# Changing a minibinder against a DUF2258 protein

The target is a DUF2258 domain-containing protein from Thermoprotei.

Target sequence: MSVEGEQQLPNEISFKTGPVRASGYAIKLRRVVNAALREHYKSKVLNPKKVNEYVTNLNKTLYQILIDRLGVPKDLVVDISGKIVTSGDSIQIKDVEITLWDKDELLSRSVTKELREKLEKPA

Starting binder sequence: NDFDEEEFAEEFMLATQKYNEAHPNFFIVPFFDEDEEDEDSEGGIPFYVYPDESMSEEEVEQAKEEFKEFIREFVERFRRR

Predicted complex (target, then binder):
């Protein structure tokens, strides 16, 4: 049962970028947020210029933390998650969570060696 | 398969950002999701045109066609590099 378009437009949307290089997180976050809000834009309940400005400011703040203060490598993997909450004709993001992943060289080599040895053993 | 899909999306988003800066009368939102768009798309890239309230329907349709040409030109340049 549908009642006009408002029943199909949630006020709160969970999102995740998934793993992405630290050099590419800002574009990925914008893509994911925009995709989550596609129907809100088409229904004209959100102003994408204002949403774009909000995401730009969030990305700028995160850049200051990750790059300017902490100096994380560009190939470090970042996963960003949170909840998009509609606020007037724009958004807020709450419950944001940043997960960082780094390469474990010693463990990687150990696993690689073990697998190669097992693949060489006849059954 | 010839391209890293993430690299294409990154460069296209940056190009679209510059496009929007040059066209203050409207704002283009491209989408990179799995859903097939039932209206405006080009090169497999759906998009939404957010017009200034002063734009006529004819002007909005012209903006859509111009952005489709932008997509075609971008895809050609990216393929060639």
């Amino acid at each position: 049962m549908s009642v006009e378009g408002e029943q199909q437009l949630p006020n709160e949307i969970s999102f995740k970028t998934g793993p992405v290089r630290a050099s590419g997180y800002a574009i990925k976050l914008r893509r994911v947020v925009n995709a989550a809000l596609r129907e809100h834009y088409k229904s004209k309940v959100l102003n994408p210029k204002k949403v774009n400005e909000y995401v730009t400011n969030l990305n700028k703040t995160l850049y200051q933390i990750l790059i300017d203060r902490l100096g994380v490598p560009k190939d470090l993997v970042v996963d960003i998650s949170g909840k998009i909450v509609t606020s007037g004709d724009s958004i807020q993001i709450k419950d944001v969570e940043i997960t960082l992943w780094d390469k474990d060289e010693l463990l990687s080599r150990s696993v690689t060696k073990e697998l190669r040895e097992k693949l060489e053993k006849p059954a | 398969n010839d391209f890293d899909e993430e690299e294409f999306a990154e460069e296209f988003m940056l190009a679209t950002q510059k496009y929007n800066e040059a066209h203050p009368n409207f704002f283009i939102v491209p989408f990179f999701d799995e859903d097939e768009e039932d209206e405006d798309s080009e090169g497999g890239i759906p998009f939404y045109v957010y017009p200034d309230e002063s734009m006529s329907e004819e002007e909005v349709e012209q903006a859509k066609e111009e952005f489709k040409e932008f997509i075609r030109e971008f895809v050609e340049r990216f393929r060639r590099r």

Every complex described here is modeled, and every binding outcome is a prediction from those models rather than a measurement.

1. What does p.Phe27Leu + p.Glu37Ala do to the starting binder, our first working design? The pair is predicted to be strongly deleterious and is dropped. Binder Phe27, on the first strand, rests against target Pro48, Lys49 and Asn52, while loop residue Glu37 meets target Arg38. The mutant cannot be placed reliably, so losing the broad aromatic ring is only a possible cause.

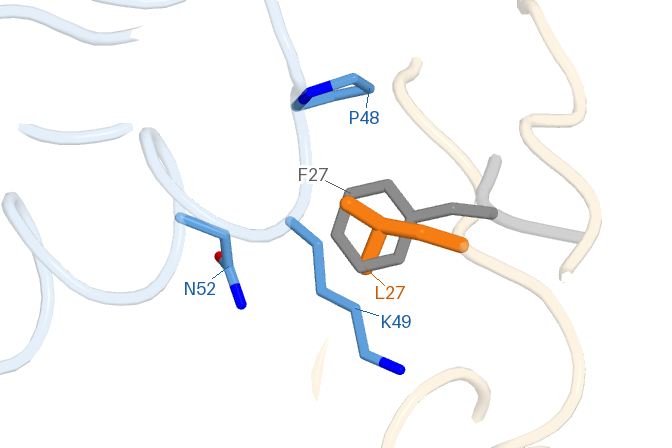
The p.Phe27Leu change, with the old side chain gray, the new one orange, and target Pro48, Lys49 and Asn52 blue. These views use one predicted model apiece and draw its polar contacts as dashes; a bond that most other predictions lack is treated as absent in the text.

2. How does the binder's first helix take the larger side chains of p.Ala9Tyr + p.Leu14Trp? The prediction is deleterious, so the working design stands. Tyr9 lies against target Arg31 as alanine did, but Trp14 gives up leucine's contact with target Ile27. Binder Glu6 also loses its salt bridge to target Lys28, suggesting that the added bulk unsettles the helix.

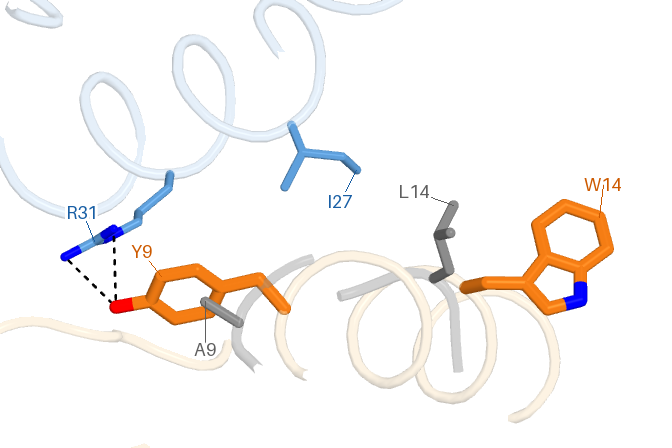
The p.Ala9Tyr + p.Leu14Trp changes with target Ile27 and Arg31.

3. What happens when p.Glu6Lys + p.Glu39Ala replaces two acids? This mutant is predicted to be strongly deleterious and is set aside. Binder Glu6 normally pairs with target Lys28 and Arg31, and binder Glu39 with target Lys42. No dependable complex emerges, but neither replacement can form those salt bridges, and Lys6 would probably face repulsion.

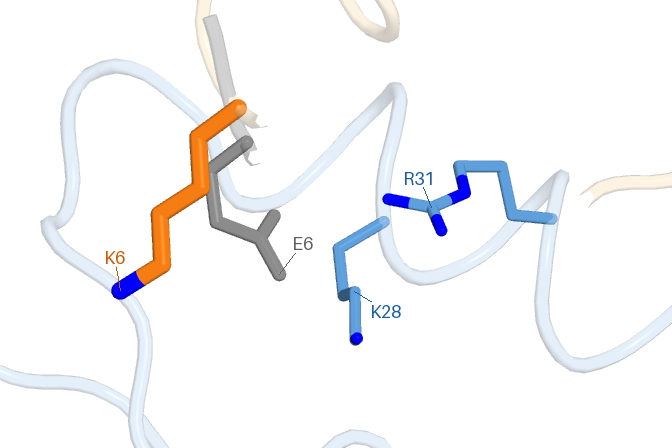
The p.Glu6Lys change beside target Lys28 and Arg31.

4. How does p.Gln17Met + p.Asp38Glu fare? It is predicted to be beneficial, and both changes enter the working design. Binder Gln17 had no stable partner, whereas Met17 lies against target Arg30, whose long side chain offers some nonpolar surface. That packing may outweigh the salt bridges lost between binder position 38 and target Lys42, and between binder Asp33 and target Arg38, though neither change is tested alone.

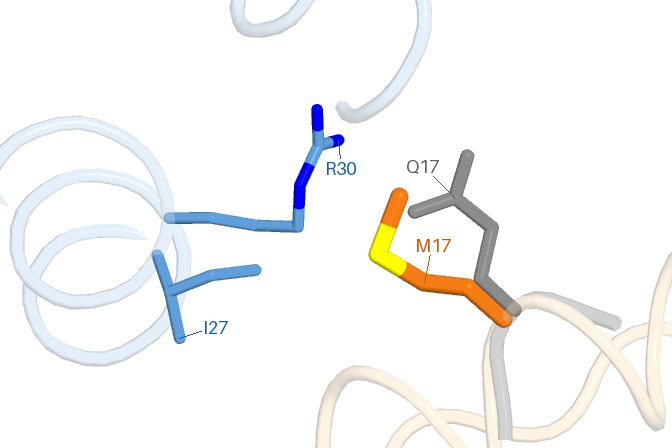
The p.Gln17Met change with target Ile27 and Arg30.

5. What comes of shortening an acid and removing a hydroxyl with p.Glu10Asp + p.Tyr50Phe? The predicted effect is beneficial, and both are carried forward. Asp10 stays against target Ile27 and adds a salt bridge to target Arg31. Tyr50 hydrogen-bonded to target Asn47 and touched Pro48 and Lys49; Phe50 instead sits among target Tyr41, Lys44 and Pro48, a plausible home for a nonpolar ring.

Elsewhere, binder Phe31 reaches target Ala35, and binder Asp33 and Glu38 pair with target Arg38 and Lys42, respectively. Binder Val29 leaves target Pro48, and binder Tyr48 loses its hydrogen bond to the backbone of target Tyr41. Either change, or both, could account for the gain.

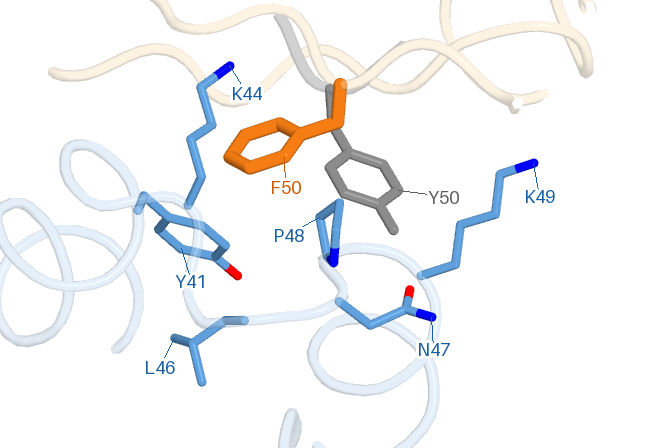
The p.Tyr50Phe change among target Tyr41, Lys44, Leu46, Asn47, Pro48 and Lys49.

6. How does the binder's acidic loop respond to p.Glu34Ala + p.Glu39Asp? The mutant is predicted to be deleterious and is not kept. Position 34 only grazes target Arg38 with either side chain. Binder Glu39 by now forms a salt bridge with that arginine, which Asp39 fails to maintain, perhaps for lack of reach. Binder Phe31 and Phe32 also part from target Ala35 and Arg31, respectively.

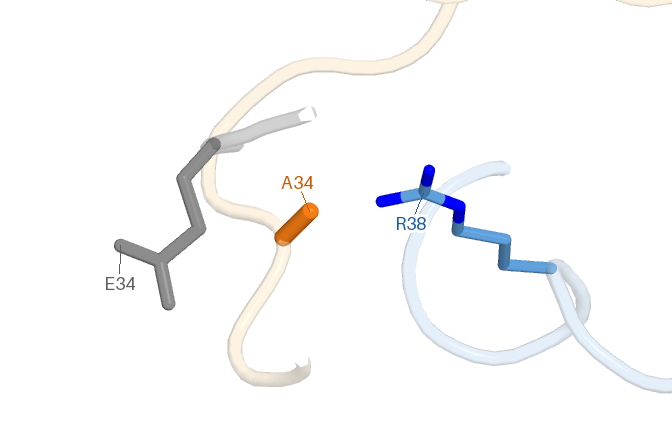
The p.Glu34Ala change near target Arg38, with the old binder overlaid on the new pose.

7. What if p.Met13Glu + p.Leu14Arg puts charges on the first helix? The result is predicted to be strongly deleterious, and neither is retained. Binder Met13 spans target Ile27, Arg30 and Arg31. Glu13 loses the Arg30 contact while gaining a hydrogen bond to target Asn34, and Arg14 touches target Ile27 as leucine did. Charged groups may be costly against this partly nonpolar patch, where they must shed water.

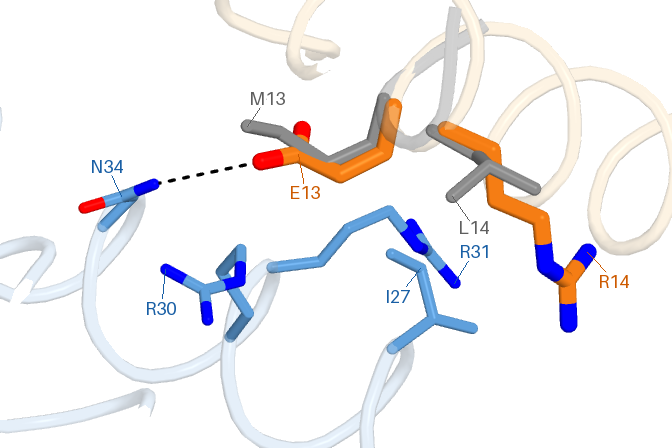
The p.Met13Glu + p.Leu14Arg changes with target Ile27, Arg30, Arg31 and Asn34.

8. Where does p.Glu6Lys + p.Pro24Arg lead? It is predicted to be strongly deleterious, leaving the working design unchanged. Binder Glu6 pairs with target Lys28 and Arg31, and binder Pro24 makes a backbone hydrogen bond to target Lys49. The mutant's placement is uncertain, but it shares a charge reversal with mutant 3, which casts suspicion on Lys6.

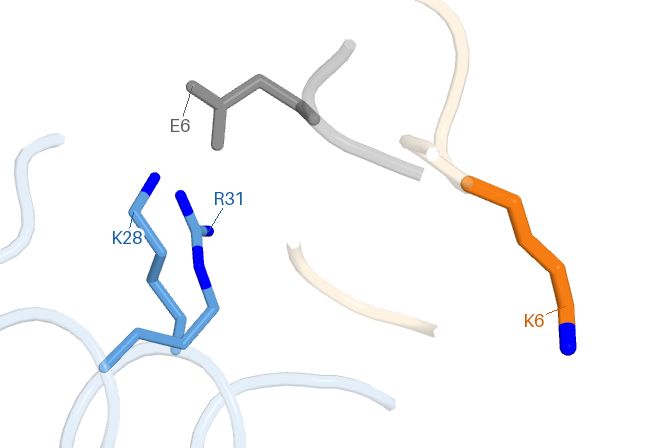
The p.Glu6Lys change near target Lys28 and Arg31, overlaid on the earlier design's pose.

9. What is the effect of p.Met17Arg + p.Pro24Asp? A strongly deleterious prediction rules the pair out. Asp24 preserves the backbone hydrogen bond to target Lys49, but Arg17 puts a positive charge close to target Arg30, where methionine had packed. Repulsion is a likely contributor. Binder Met13 also slips off target Ile27, and binder Phe31 off target Ala35.

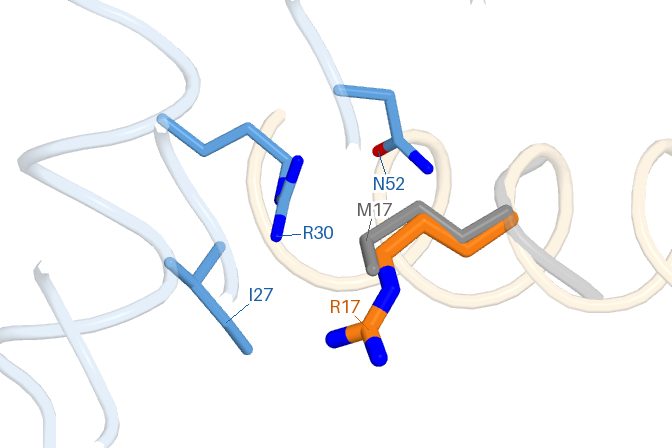
The p.Met17Arg change with target Ile27, Arg30 and Asn52.

10. What follows when p.Phe27Leu + p.Phe32Asp replaces two rings? The mutant is predicted to be strongly deleterious and is discarded. Leu27 keeps target Pro48 but no longer reaches Lys49 or Asn52, while Asp32 trades packing against target Arg31 for a salt bridge. Binder Phe31 loses target Ala35, binder Tyr48 loses target Tyr41, and binder Val49 loses a backbone hydrogen bond to target Lys44. The new charge pair apparently cannot repay such widespread loosening.

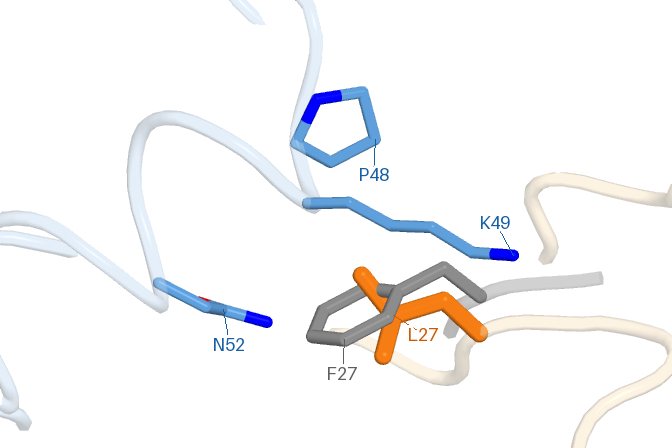
The p.Phe27Leu change beside target Pro48, Lys49 and Asn52.

11. How do the binder's strands handle p.Phe27Thr + p.Pro46Ile? These changes are predicted to be strongly deleterious and are left behind. Binder Pro46 only brushes target Arg38, whereas binder Phe27 covers target Pro48, Lys49 and Asn52. Threonine, like leucine, may be too small for that surface, although there is no trustworthy model of this mutant to show it.

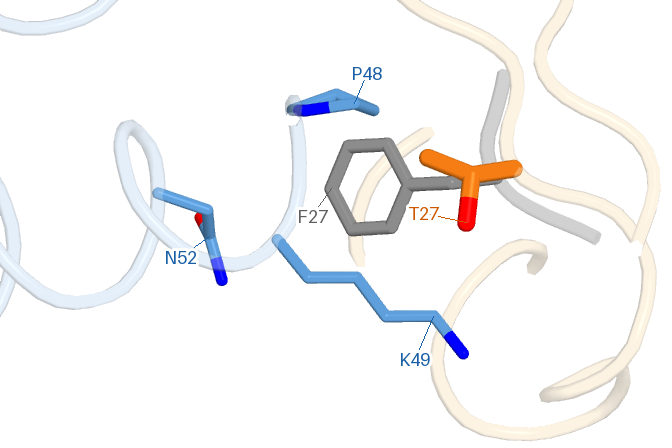
The p.Phe27Thr change near target Pro48, Lys49 and Asn52, overlaid on the earlier design's pose.

12. What does p.Phe12Met + p.Glu36Tyr bring? It is predicted to be beneficial, and both changes join the working design. Binder position 12 has no lasting target contact before or after. Glu36 had none either, but Tyr36 lies against target Arg38 and hydrogen-bonds to it. Tyrosine offers arginine both a flat ring and a polar hydroxyl, a plausible source of the gain, though Met12 may contribute indirectly.

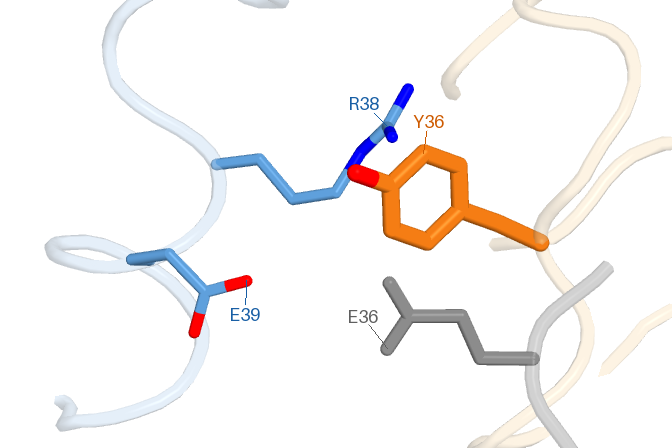
The p.Glu36Tyr change near target Arg38 and Glu39, with the old binder overlaid on the new pose.

13. What about p.Asp2Tyr + p.Arg77Glu, near the binder's two ends? The pair is predicted to be strongly deleterious and is not adopted. Neither original residue holds a steady contact with the target, and the mutant has no convincing docked position. The contacts do not explain this result.

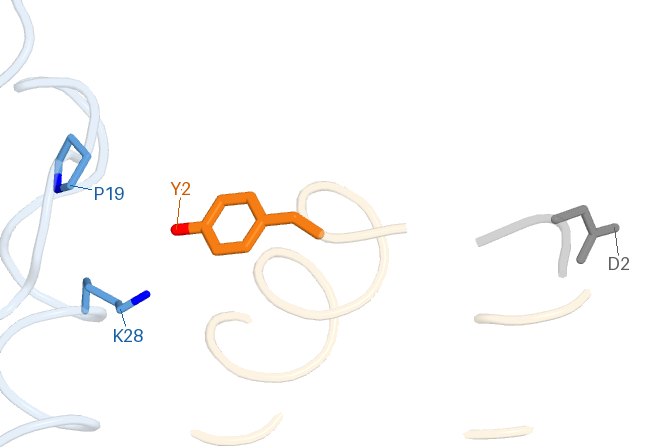
The p.Asp2Tyr change with target Pro19 and Lys28, overlaid on the earlier design's pose.

14. How does p.Met13Glu + p.Pro46Val compare with the working design? Predicted to be strongly deleterious, it goes no further. Glu13 retains methionine's contacts with target Ile27, Arg30 and Arg31 and adds a hydrogen bond to target Asn34. Val46 just skims target Arg38, where proline now makes no stable contact. Keeping the same neighbors may count for little when a nonpolar side chain becomes charged.

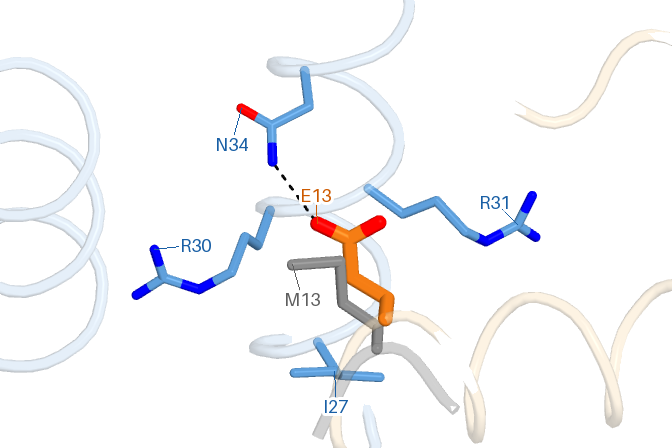
The p.Met13Glu change with target Ile27, Arg30, Arg31 and Asn34.

15. What happens with a different partner, in p.Met13Glu + p.Asp33Glu? The prediction is deleterious, and the working design stays. Glu13 again touches target Ile27, Arg30 and Arg31, while Glu33 loses aspartate's salt bridge to target Arg38. Binder Asp35 gains salt bridges to target Lys28 and Arg31, which may explain why the penalty is milder than in mutants 7 and 14.

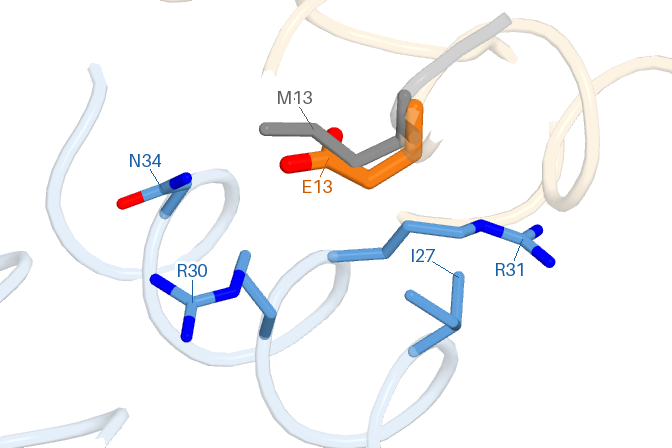
The p.Met13Glu change among target Ile27, Arg30, Arg31 and Asn34.

16. What results from p.Asp33Ile + p.Phe50Lys? This combination is predicted to be strongly deleterious and is rejected. Isoleucine cannot reproduce binder Asp33's salt bridge to target Arg38. Lysine replaces a ring lodged against target Tyr41, Lys44 and Pro48 with a charge that Lys44 might repel. With no reliable complex, both explanations remain inferences.

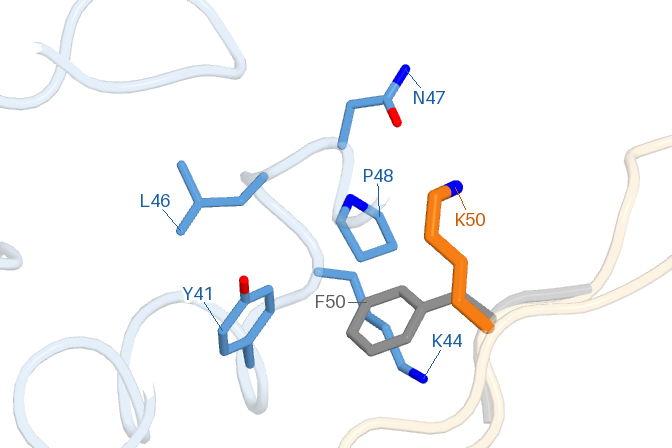
The p.Phe50Lys change near target Tyr41, Lys44, Leu46, Asn47 and Pro48, overlaid on the earlier design's pose.

17. How does the binder fare with p.Glu6Arg + p.Tyr36Gln? The outcome is predicted to be strongly deleterious, so neither is kept. Arg6 loses the salt bridges to target Lys28 and Arg31, merely grazing target Pro19 and Arg31. Gln36 gives up tyrosine's hold on target Arg38 and only brushes target Ala35. New salt bridges from binder Glu34 to target Arg31 and from binder Asp35 to target Lys28 seem unable to compensate.

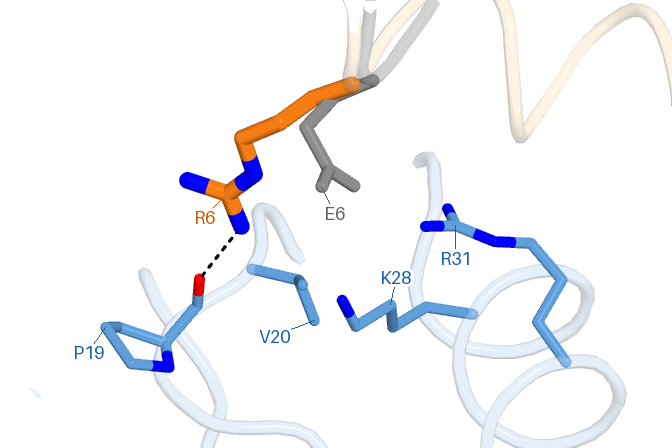
The p.Glu6Arg change with target Pro19, Val20, Lys28 and Arg31.

The best design overall is mutant 12, which is predicted to be a large improvement on the start. It carries p.Glu10Asp + p.Phe12Met + p.Gln17Met + p.Glu36Tyr + p.Asp38Glu + p.Tyr50Phe.

Final binder sequence: NDFDEEEFADEMMLATMKYNEAHPNFFIVPFFDEDYEEEDSEGGIPFYVFPDESMSEEEVEQAKEEFKEFIREFVERFRRR

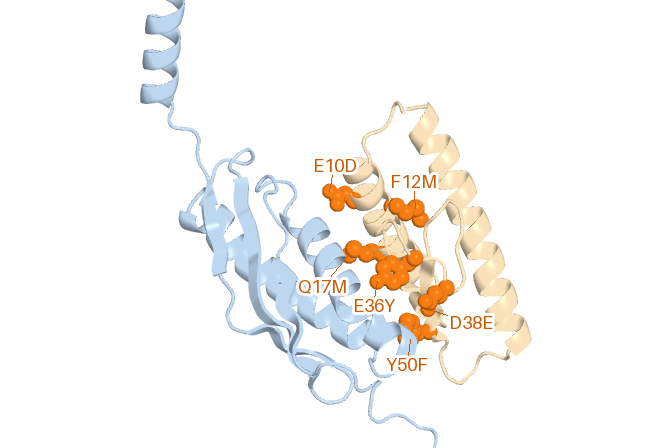
The whole final complex, with the target pale blue, the binder pale orange, and side chains that differ from the start as orange spheres.

Because the changes come in pairs, the preferences at individual positions are inferred. Along the binder's first helix, the predictions favor acids at positions 6 and 10, facing the basic patch of target Lys28 and Arg31. Next to them, they favor flexible nonpolar side chains: Met13 across target Ile27, Arg30 and Arg31, and Met17 against target Arg30.

On the binder's strands, the predictions favor aromatic rings, with Phe27 over target Pro48, Lys49 and Asn52, and Phe50 against target Tyr41, Lys44 and Pro48. Binder Val29, Phe31 and Tyr48 also gather around target Tyr41, although no mutant tests them. In the binder's loop, the favored arrangement has Phe32 against target Arg31, Asp33 and Tyr36 holding target Arg38, and Glu38 paired with target Lys42.

The predictions argue against positive charge at binder positions 6, 17 and 50, glutamate at 13, and smaller side chains at 27. Although this target surface is rich in arginine and lysine, the favored designs place their acids around the nonpolar contacts and avoid trading that packing for another charge.